# Editing a minibinder against a Paracoccus DUF4174 protein

The target was the DUF4174 domain-containing protein from Paracoccus.

Target sequence: MAASVEEWRQNKAAPLAADTVDLDAFRWEARPVVVMAPSADDADFTRQMEVFAEAAAEIAERDMVIVTDTDPQADGTLRRKLSPQGFAVYLIGKDGGVKFSAAEPVGMSRLAEIIDAMPMRRREMRDDG

Starting minibinder: MRRRAELDREFRAALRRLARESRNDPRPLRPFRRFYRKYFGKRENAQRFWAFFQLFIRLRRSQ

Folding the sequences together gives this model.
Amino acid sequence: MAASVEEWRQNKAAPLAADTVDLDAFRWEARPVVVMAPSADDADFTRQMEVFAEAAAEIAERDMVIVTDTDPQADGTLRRKLSPQGFAVYLIGKDGGVKFSAAEPVGMSRLAEIIDAMPMRRREMRDDG
Amino acid sequence: MRRRAELDREFRAALRRLARESRNDPRPLRPFRRFYRKYFGKRENAQRFWAFFQLFIRLRRSQ
């Protein structure tokens, strides 16, 4: 039932449900982007997922892992830790720290800008040459 | 068994048609969700749903 890093590598842009993800397994492998919403039909949630579906290559290039939580009734440590009010997006670095959050949909260019300024990301870009 | 194979082919053909017809729609998730529900009902398997949505977006781009 749990999603693995190996499965994520086969399609890095594929969203994963929060109840199938152990974020500790992704530490140093991926940058989680956690999309919290009160339901799968939430307008901000659907807008955010459209943005990500159009940006699959950009997501994969930056080792992002899209994690969705659209069921506030589910017992989730991540939802408890982040304490969203309705719709929220969180960008988590490879080190596990929250680097950005918003209460409204965020564009891929904004997320890319934040990620590309990170020291580890800048090193990655130099090594890929 | 044959019926499932025929339905899969019909679904994929209809998906390609939707992708072509909606290629310039800036809000593709709503028409896709409506289409998806026609074939799978309101019981959504999230993994299957997003996999087909990714395919749909790729089909829109590839013509």
């Amino acid at each position: 039932m749990a999603a693995s890093v190996e499965e994520w590598r086969q399609n890095k842009a594929a969203p994963l449900a929060a109840d199938t993800v152990d974020l500790d397994a992704f530490r140093w492998e991926a940058r989680p982007v956690v999309v919290m919403a009160p339901s799968a039909d939430d307008a901000d949630f659907t807008r955010q997922m459209e943005v990500f579906a159009e940006a699959a290559a950009e997501i994969a290039e930056r080792d992002m892992v899209i994690v969705t939580d659209t069921d506030p009734q589910a017992d989730g440590t991540l939802r408890r830790k982040l304490s969203p009010q309705g719709f929220a997006v969180y960008l988590i670095g490879k080190d596990g720290g929250v680097k950005f959050s918003a209460a409204e949909p965020v564009g891929m260019s904004r997320l890319a800008e934040i990620i590309d300024a990170m020291p580890m990301r800048r090193r990655e870009m130099r090594d890929d040459g | 068994m044959r019926r499932r194979a025929e339905l899969d082919r019909e679904f994929r053909a209809a998906l390609r048609r939707l992708a072509r017809e909606s290629r310039n729609d800036p809000r593709p998730l709503r028409p896709f969700r409506r289409f998806y529900r026609k074939y799978f009902g309101k019981r959504e398997n999230a993994q299957r749903f997003w996999a087909f949505f990714q395919l749909f977006i790729r089909l829109r781009r590839s013509q």

All structures and binding outcomes here were computed, not measured.

## Arg33Tyr

The first mutant, Arg33Tyr in the binder's second helix, ranked worse than the starting design. Arg33 had formed a salt bridge with target Asp41 and a hydrogen bond to the backbone of target Ala40. Tyrosine lacks the charge for that bridge, which may be why the mutant could not be placed reliably on the target.

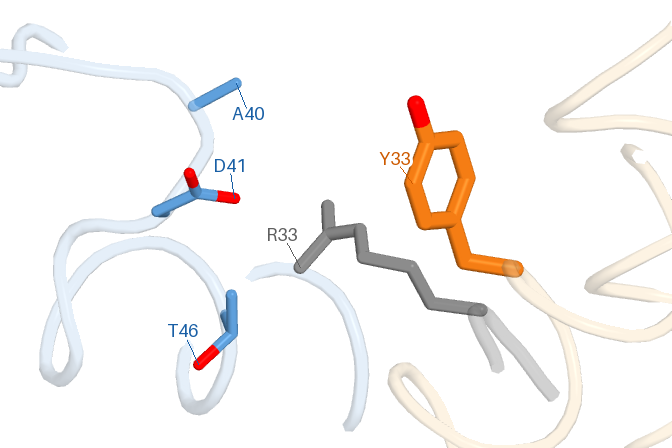
Arg33Tyr, with the old side chain in gray, the new one in orange, and target Ala40, Asp41 and Thr46 in blue. Throughout, dashed lines are the polar contacts of just the one model drawn; the discussion ignores those that don't recur across predictions.

## Phe11Leu + Gln54Ala

Predicted binding was reduced by Phe11Leu + Gln54Ala. Binder Phe11, in the first helix, had no lasting target contact, whereas Gln54, in the third, had hydrogen-bonded to the target's Asn11 and Ala13 backbone. Alanine's side chain can make neither bond, but the mutant's placement was uncertain and either edit could have been responsible.

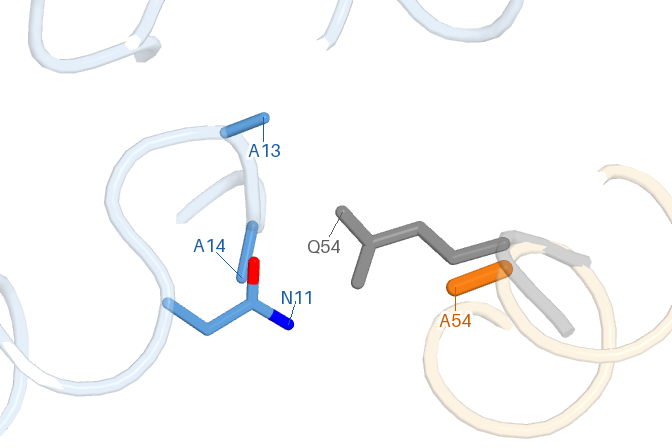
Gln54Ala laid onto the earlier design's pose, beside target Asn11, Ala13 and Ala14.

## Phe53Met

Phe53Met ranked far worse than the starting design. The ring, on the binder's third helix, had rested against target Ala53, and with methionine no convincing binding arrangement emerged. Both residues are hydrophobic, so the ring's flat, rigid shape probably mattered.

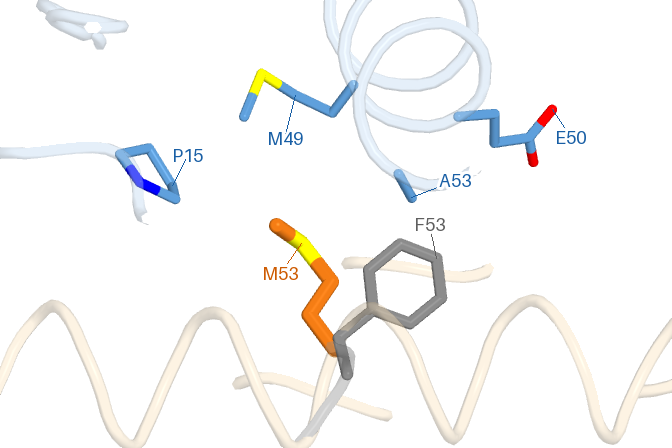
Phe53Met with target Pro15, Met49, Glu50 and Ala53.

## Phe35Leu

Phe35Leu was predicted to boost binding greatly, and this mutant became the working design. Neither side chain at this second-helix position made steady contact with the target, so the contacts did not explain the gain. Leucine may have suited the binder's own packing better.

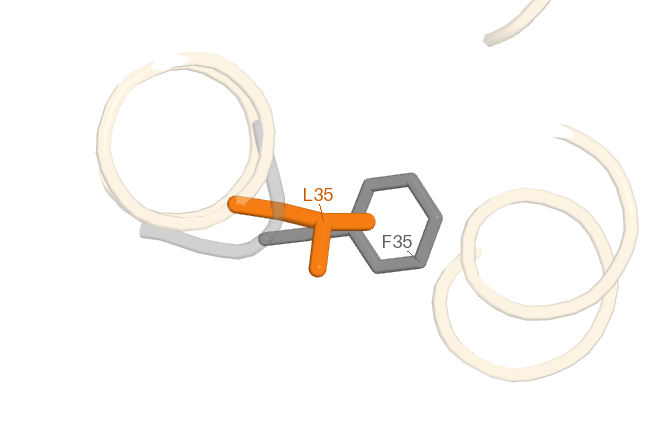
Phe35Leu, with no target residue close enough to be drawn.

## Leu29Val + Phe53Tyr

Leu29Val + Phe53Tyr improved predicted binding, and both edits joined the working design. In the second helix, Val29 still lay against target Thr46 and Glu50, though a backbone hydrogen bond to the latter disappeared. Binder Tyr53 kept an aromatic ring against target Glu50 and Ala53.

The binder also shifted, bringing its Gln47 onto target Leu16 and Ala17, while its Pro28 left target Glu50 and its Arg33 released target Ala40 and Asp41. Neither edit could be credited alone.

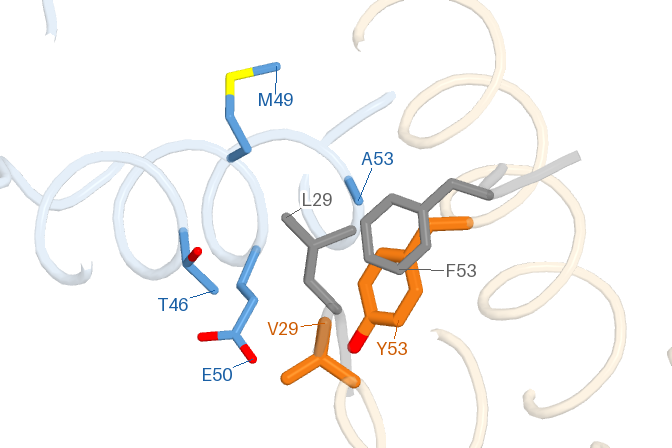
Leu29Val + Phe53Tyr with target Thr46, Met49, Glu50 and Ala53.

## Arg27Gly + Gln47Asn

Against the working design, Arg27Gly + Gln47Asn ranked far worse. Glycine removed the salt bridge between the binder's loop and target Glu50. In the third helix, the shorter Asn47 kept a hydrogen bond to target Thr68 but touched target Pro15 instead of Leu16 and Ala17. Both lost charge and shorter reach may have contributed.

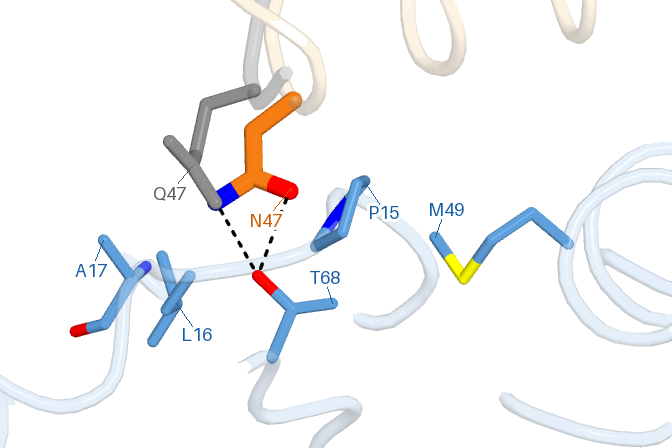
Gln47Asn among target Pro15, Leu16, Ala17, Met49 and Thr68.

## Arg23Lys + Arg27Ala

The loop edits Arg23Lys + Arg27Ala sharply reduced predicted binding. Binder position 23 had no stable target contact before or after, while alanine at 27 gave up the salt bridge to target Glu50, making it the likelier cause. A bridge from binder Arg37 to target Asp41 also vanished.

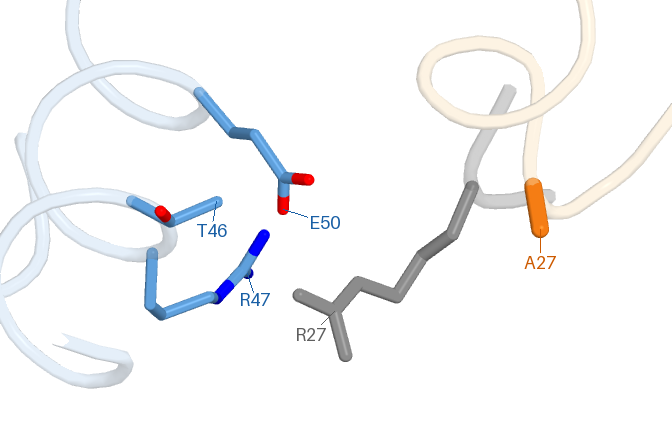
Arg27Ala near target Thr46, Arg47 and Glu50.

## Gln54Tyr

Gln54Tyr was predicted to diminish binding substantially. Tyrosine leaned on target Ala13 and Ala56 but gave up glutamine's hydrogen bonds to the target's Asn11 and Ala13 backbone. Binder Gln47 also lost its bond to target Thr68. The new packing apparently did not repay those polar losses.

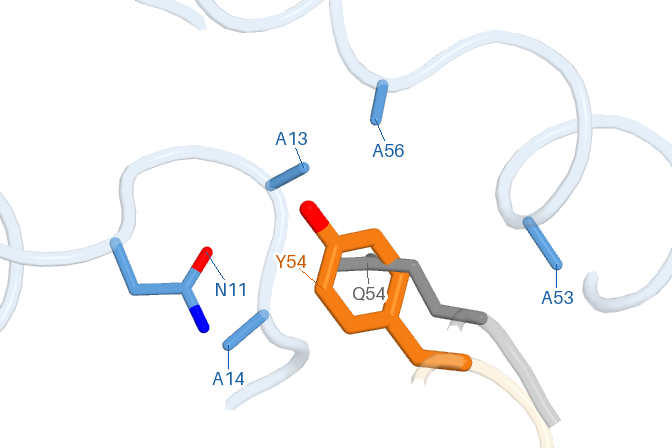
Gln54Tyr with target Asn11, Ala13, Ala14, Ala53 and Ala56.

## Phe40Tyr + Gln54Phe

The mutant Phe40Tyr + Gln54Phe ranked better and became the working design. Binder position 40, in the second helix, made no steady target contact either way. Phe54 traded glutamine's hydrogen bonds for a hydrophobic patch formed by target Ala13, Pro15, Met49, Phe52 and Ala53. Binder Arg60 and Arg61 gained salt bridges to target Glu54, while binder Arg37 lost its bridge to target Asp41.

Without tyrosine's hydroxyl, the ring at 54 may have settled more easily into this nonpolar patch, although its effect was not separated from that of Phe40Tyr.

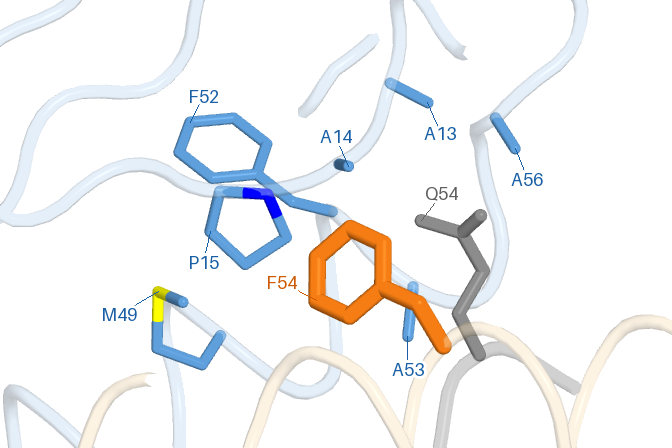
Gln54Phe with target residues including Ala13, Pro15, Met49, Phe52 and Ala53.

## Arg27Gln + Arg37Phe

With Arg27Gln + Arg37Phe, predicted binding was reduced. Binder Arg27 had sat near the like charge of target Arg47, but it had also paired with target Glu50. Neutral glutamine ended both interactions, and the attraction may have counted for more. Binder position 37, in the second helix, had no lasting target contact with either side chain.

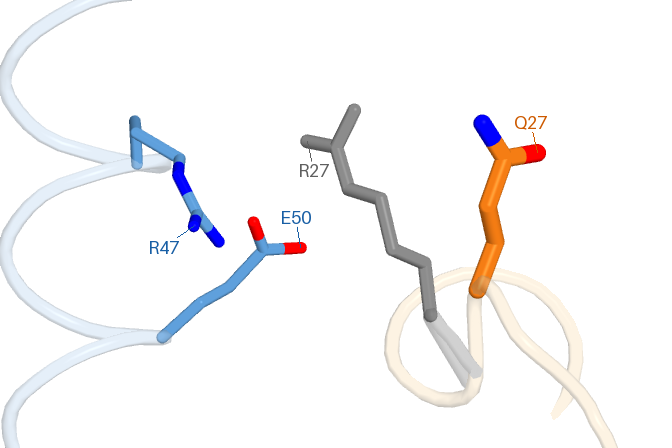
Arg27Gln beside target Arg47 and Glu50.

## Ile57Tyr

Ile57Tyr, in the third helix, ranked far worse. Tyrosine touched target Ala53 and Glu54 as isoleucine had, but binder Arg60 and Arg61 lost their salt bridges to that glutamate. The larger ring may have crowded those neighboring charge pairs apart.

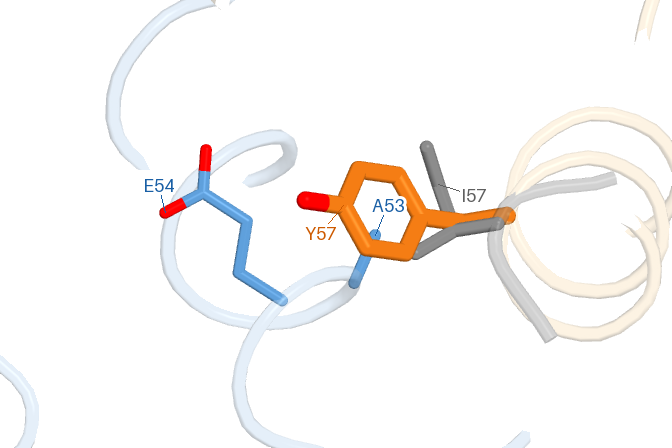
Ile57Tyr with target Ala53 and Glu54.

## Arg58Met + Arg61Phe

Arg58Met + Arg61Phe, near the end of the third helix, was predicted to diminish binding. Binder Arg58 had only grazed target Asn11, and methionine made no steady contact. Binder Arg61 had held target Glu54 through packing, a salt bridge and a hydrogen bond to its backbone. Phenylalanine merely brushed that acidic residue, which was probably the greater loss.

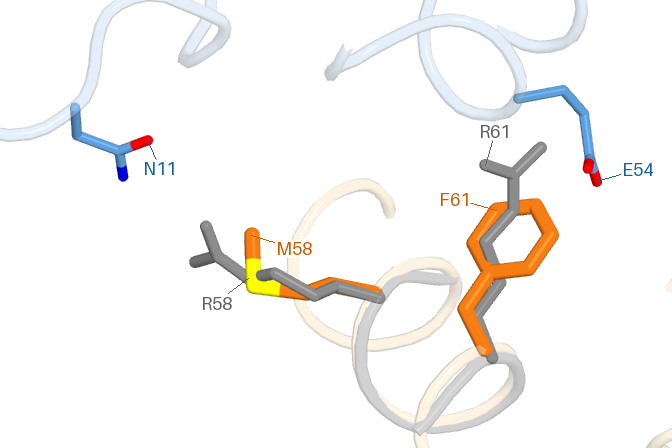
Arg58Met + Arg61Phe with target Asn11 and Glu54.

## Phe54Ala + Ile57Leu

Predicted binding was greatly reduced by Phe54Ala + Ile57Leu. The binder adopted a different pose, with its Ala54 only skimming target Glu50 and Ala53, and its Leu57 lying on target Phe45 and Met49. Removing the ring plausibly cost the helix an anchor, though the leucine may also have contributed.

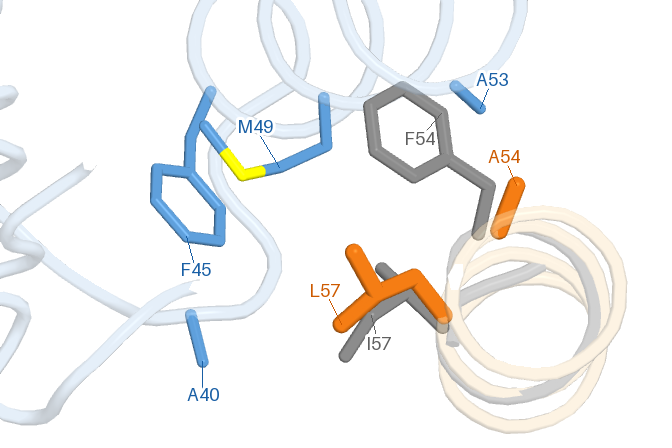
Phe54Ala + Ile57Leu, with the old binder laid onto the new pose near target Ala40, Phe45, Met49 and Ala53.

## Val29Leu + Phe54Trp

Val29Leu + Phe54Trp ranked far worse than the working design. Leucine kept valine's contact with target Glu50, while tryptophan covered phenylalanine's patch and also reached target Ala14 and Ile66. However, binder Arg27 and Arg60 lost their salt bridges to target Glu50 and Glu54, respectively. The added bulk may have bought packing at the expense of charge pairing.

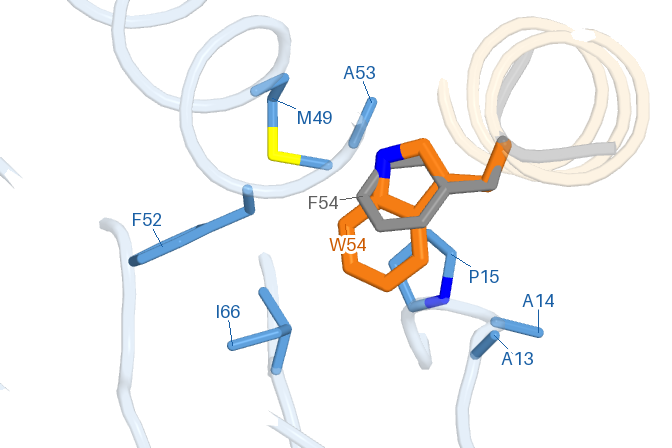
Phe54Trp among target Ala13, Ala14, Pro15, Met49, Phe52, Ala53 and Ile66.

## Arg27Tyr + Arg33Phe

Together, Arg27Tyr + Arg33Phe were predicted to diminish binding severely. The mutant had no dependable placement, so its new contacts were unknown. Binder Arg33 had by then only brushed target Thr46, which pointed to the loss of Arg27's bridge to target Glu50 as the more plausible cause.

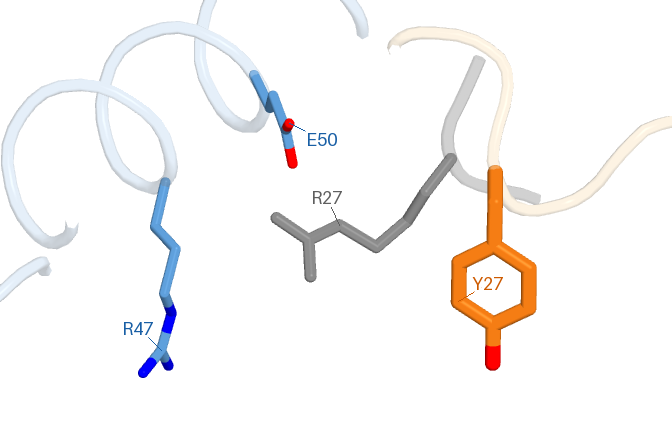
Arg27Tyr near target Arg47 and Glu50.

## Ala46Gln

Ala46Gln, in the third helix, left predicted binding essentially unchanged and was not carried forward. Glutamine rested against target Ala40, which alanine had hardly reached, and binder Val29 and Gln47 gained contacts too. These additions brought no evident benefit.

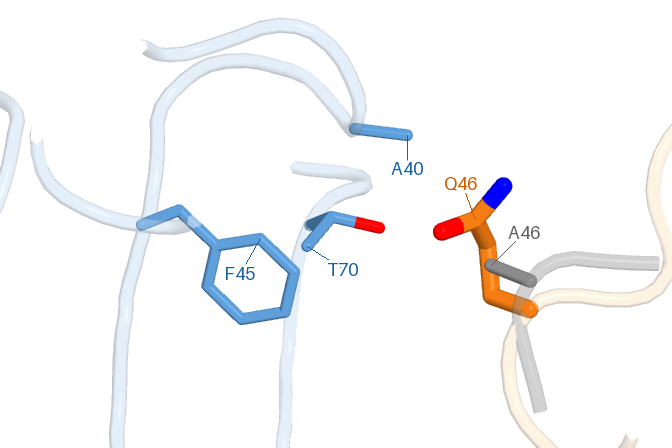
Ala46Gln with target Ala40, Phe45 and Thr70.

## The final design

The best design combined Leu29Val + Phe35Leu + Phe40Tyr + Phe53Tyr + Gln54Phe. It ranked far better than the start, and its interface was predicted with confidence.

Final sequence: MRRRAELDREFRAALRRLARESRNDPRPVRPFRRLYRKYYGKRENAQRFWAFYFLFIRLRRSQ

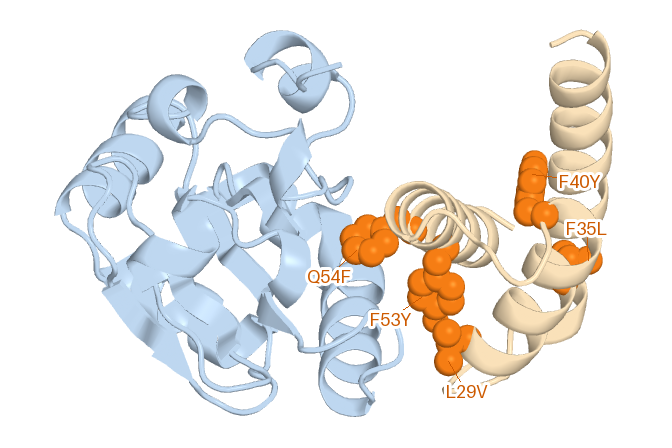
The whole final complex, with the target in pale blue, the binder in pale orange and side chains that differ from the start as orange spheres.

## What this target wants from a binder

The predictions favored a hydrophobic face on the binder's third helix: Trp50 on target Phe45, Thr46 and Met49, an aromatic ring at 53 and isoleucine at 57 against target Ala53, and Phe54 in the patch around target Pro15, Met49 and Phe52. Nearby, binder Gln47 reached target Ala17. Away from the interface, leucine was strongly preferred to phenylalanine at binder position 35.

They also favored positive charges flanking that face, with binder Arg27 paired to target Glu50, and binder Arg60 and Arg61 to target Glu54. Every mutant that replaced Arg27 or Arg61 ranked lower, although each carried a second edit.

The predictions argued against methionine at binder position 53 and tyrosine at 54 or 57, and, from paired edits only, against alanine or tryptophan at 54. Larger side chains were not rewarded when the bridges to those target glutamates broke.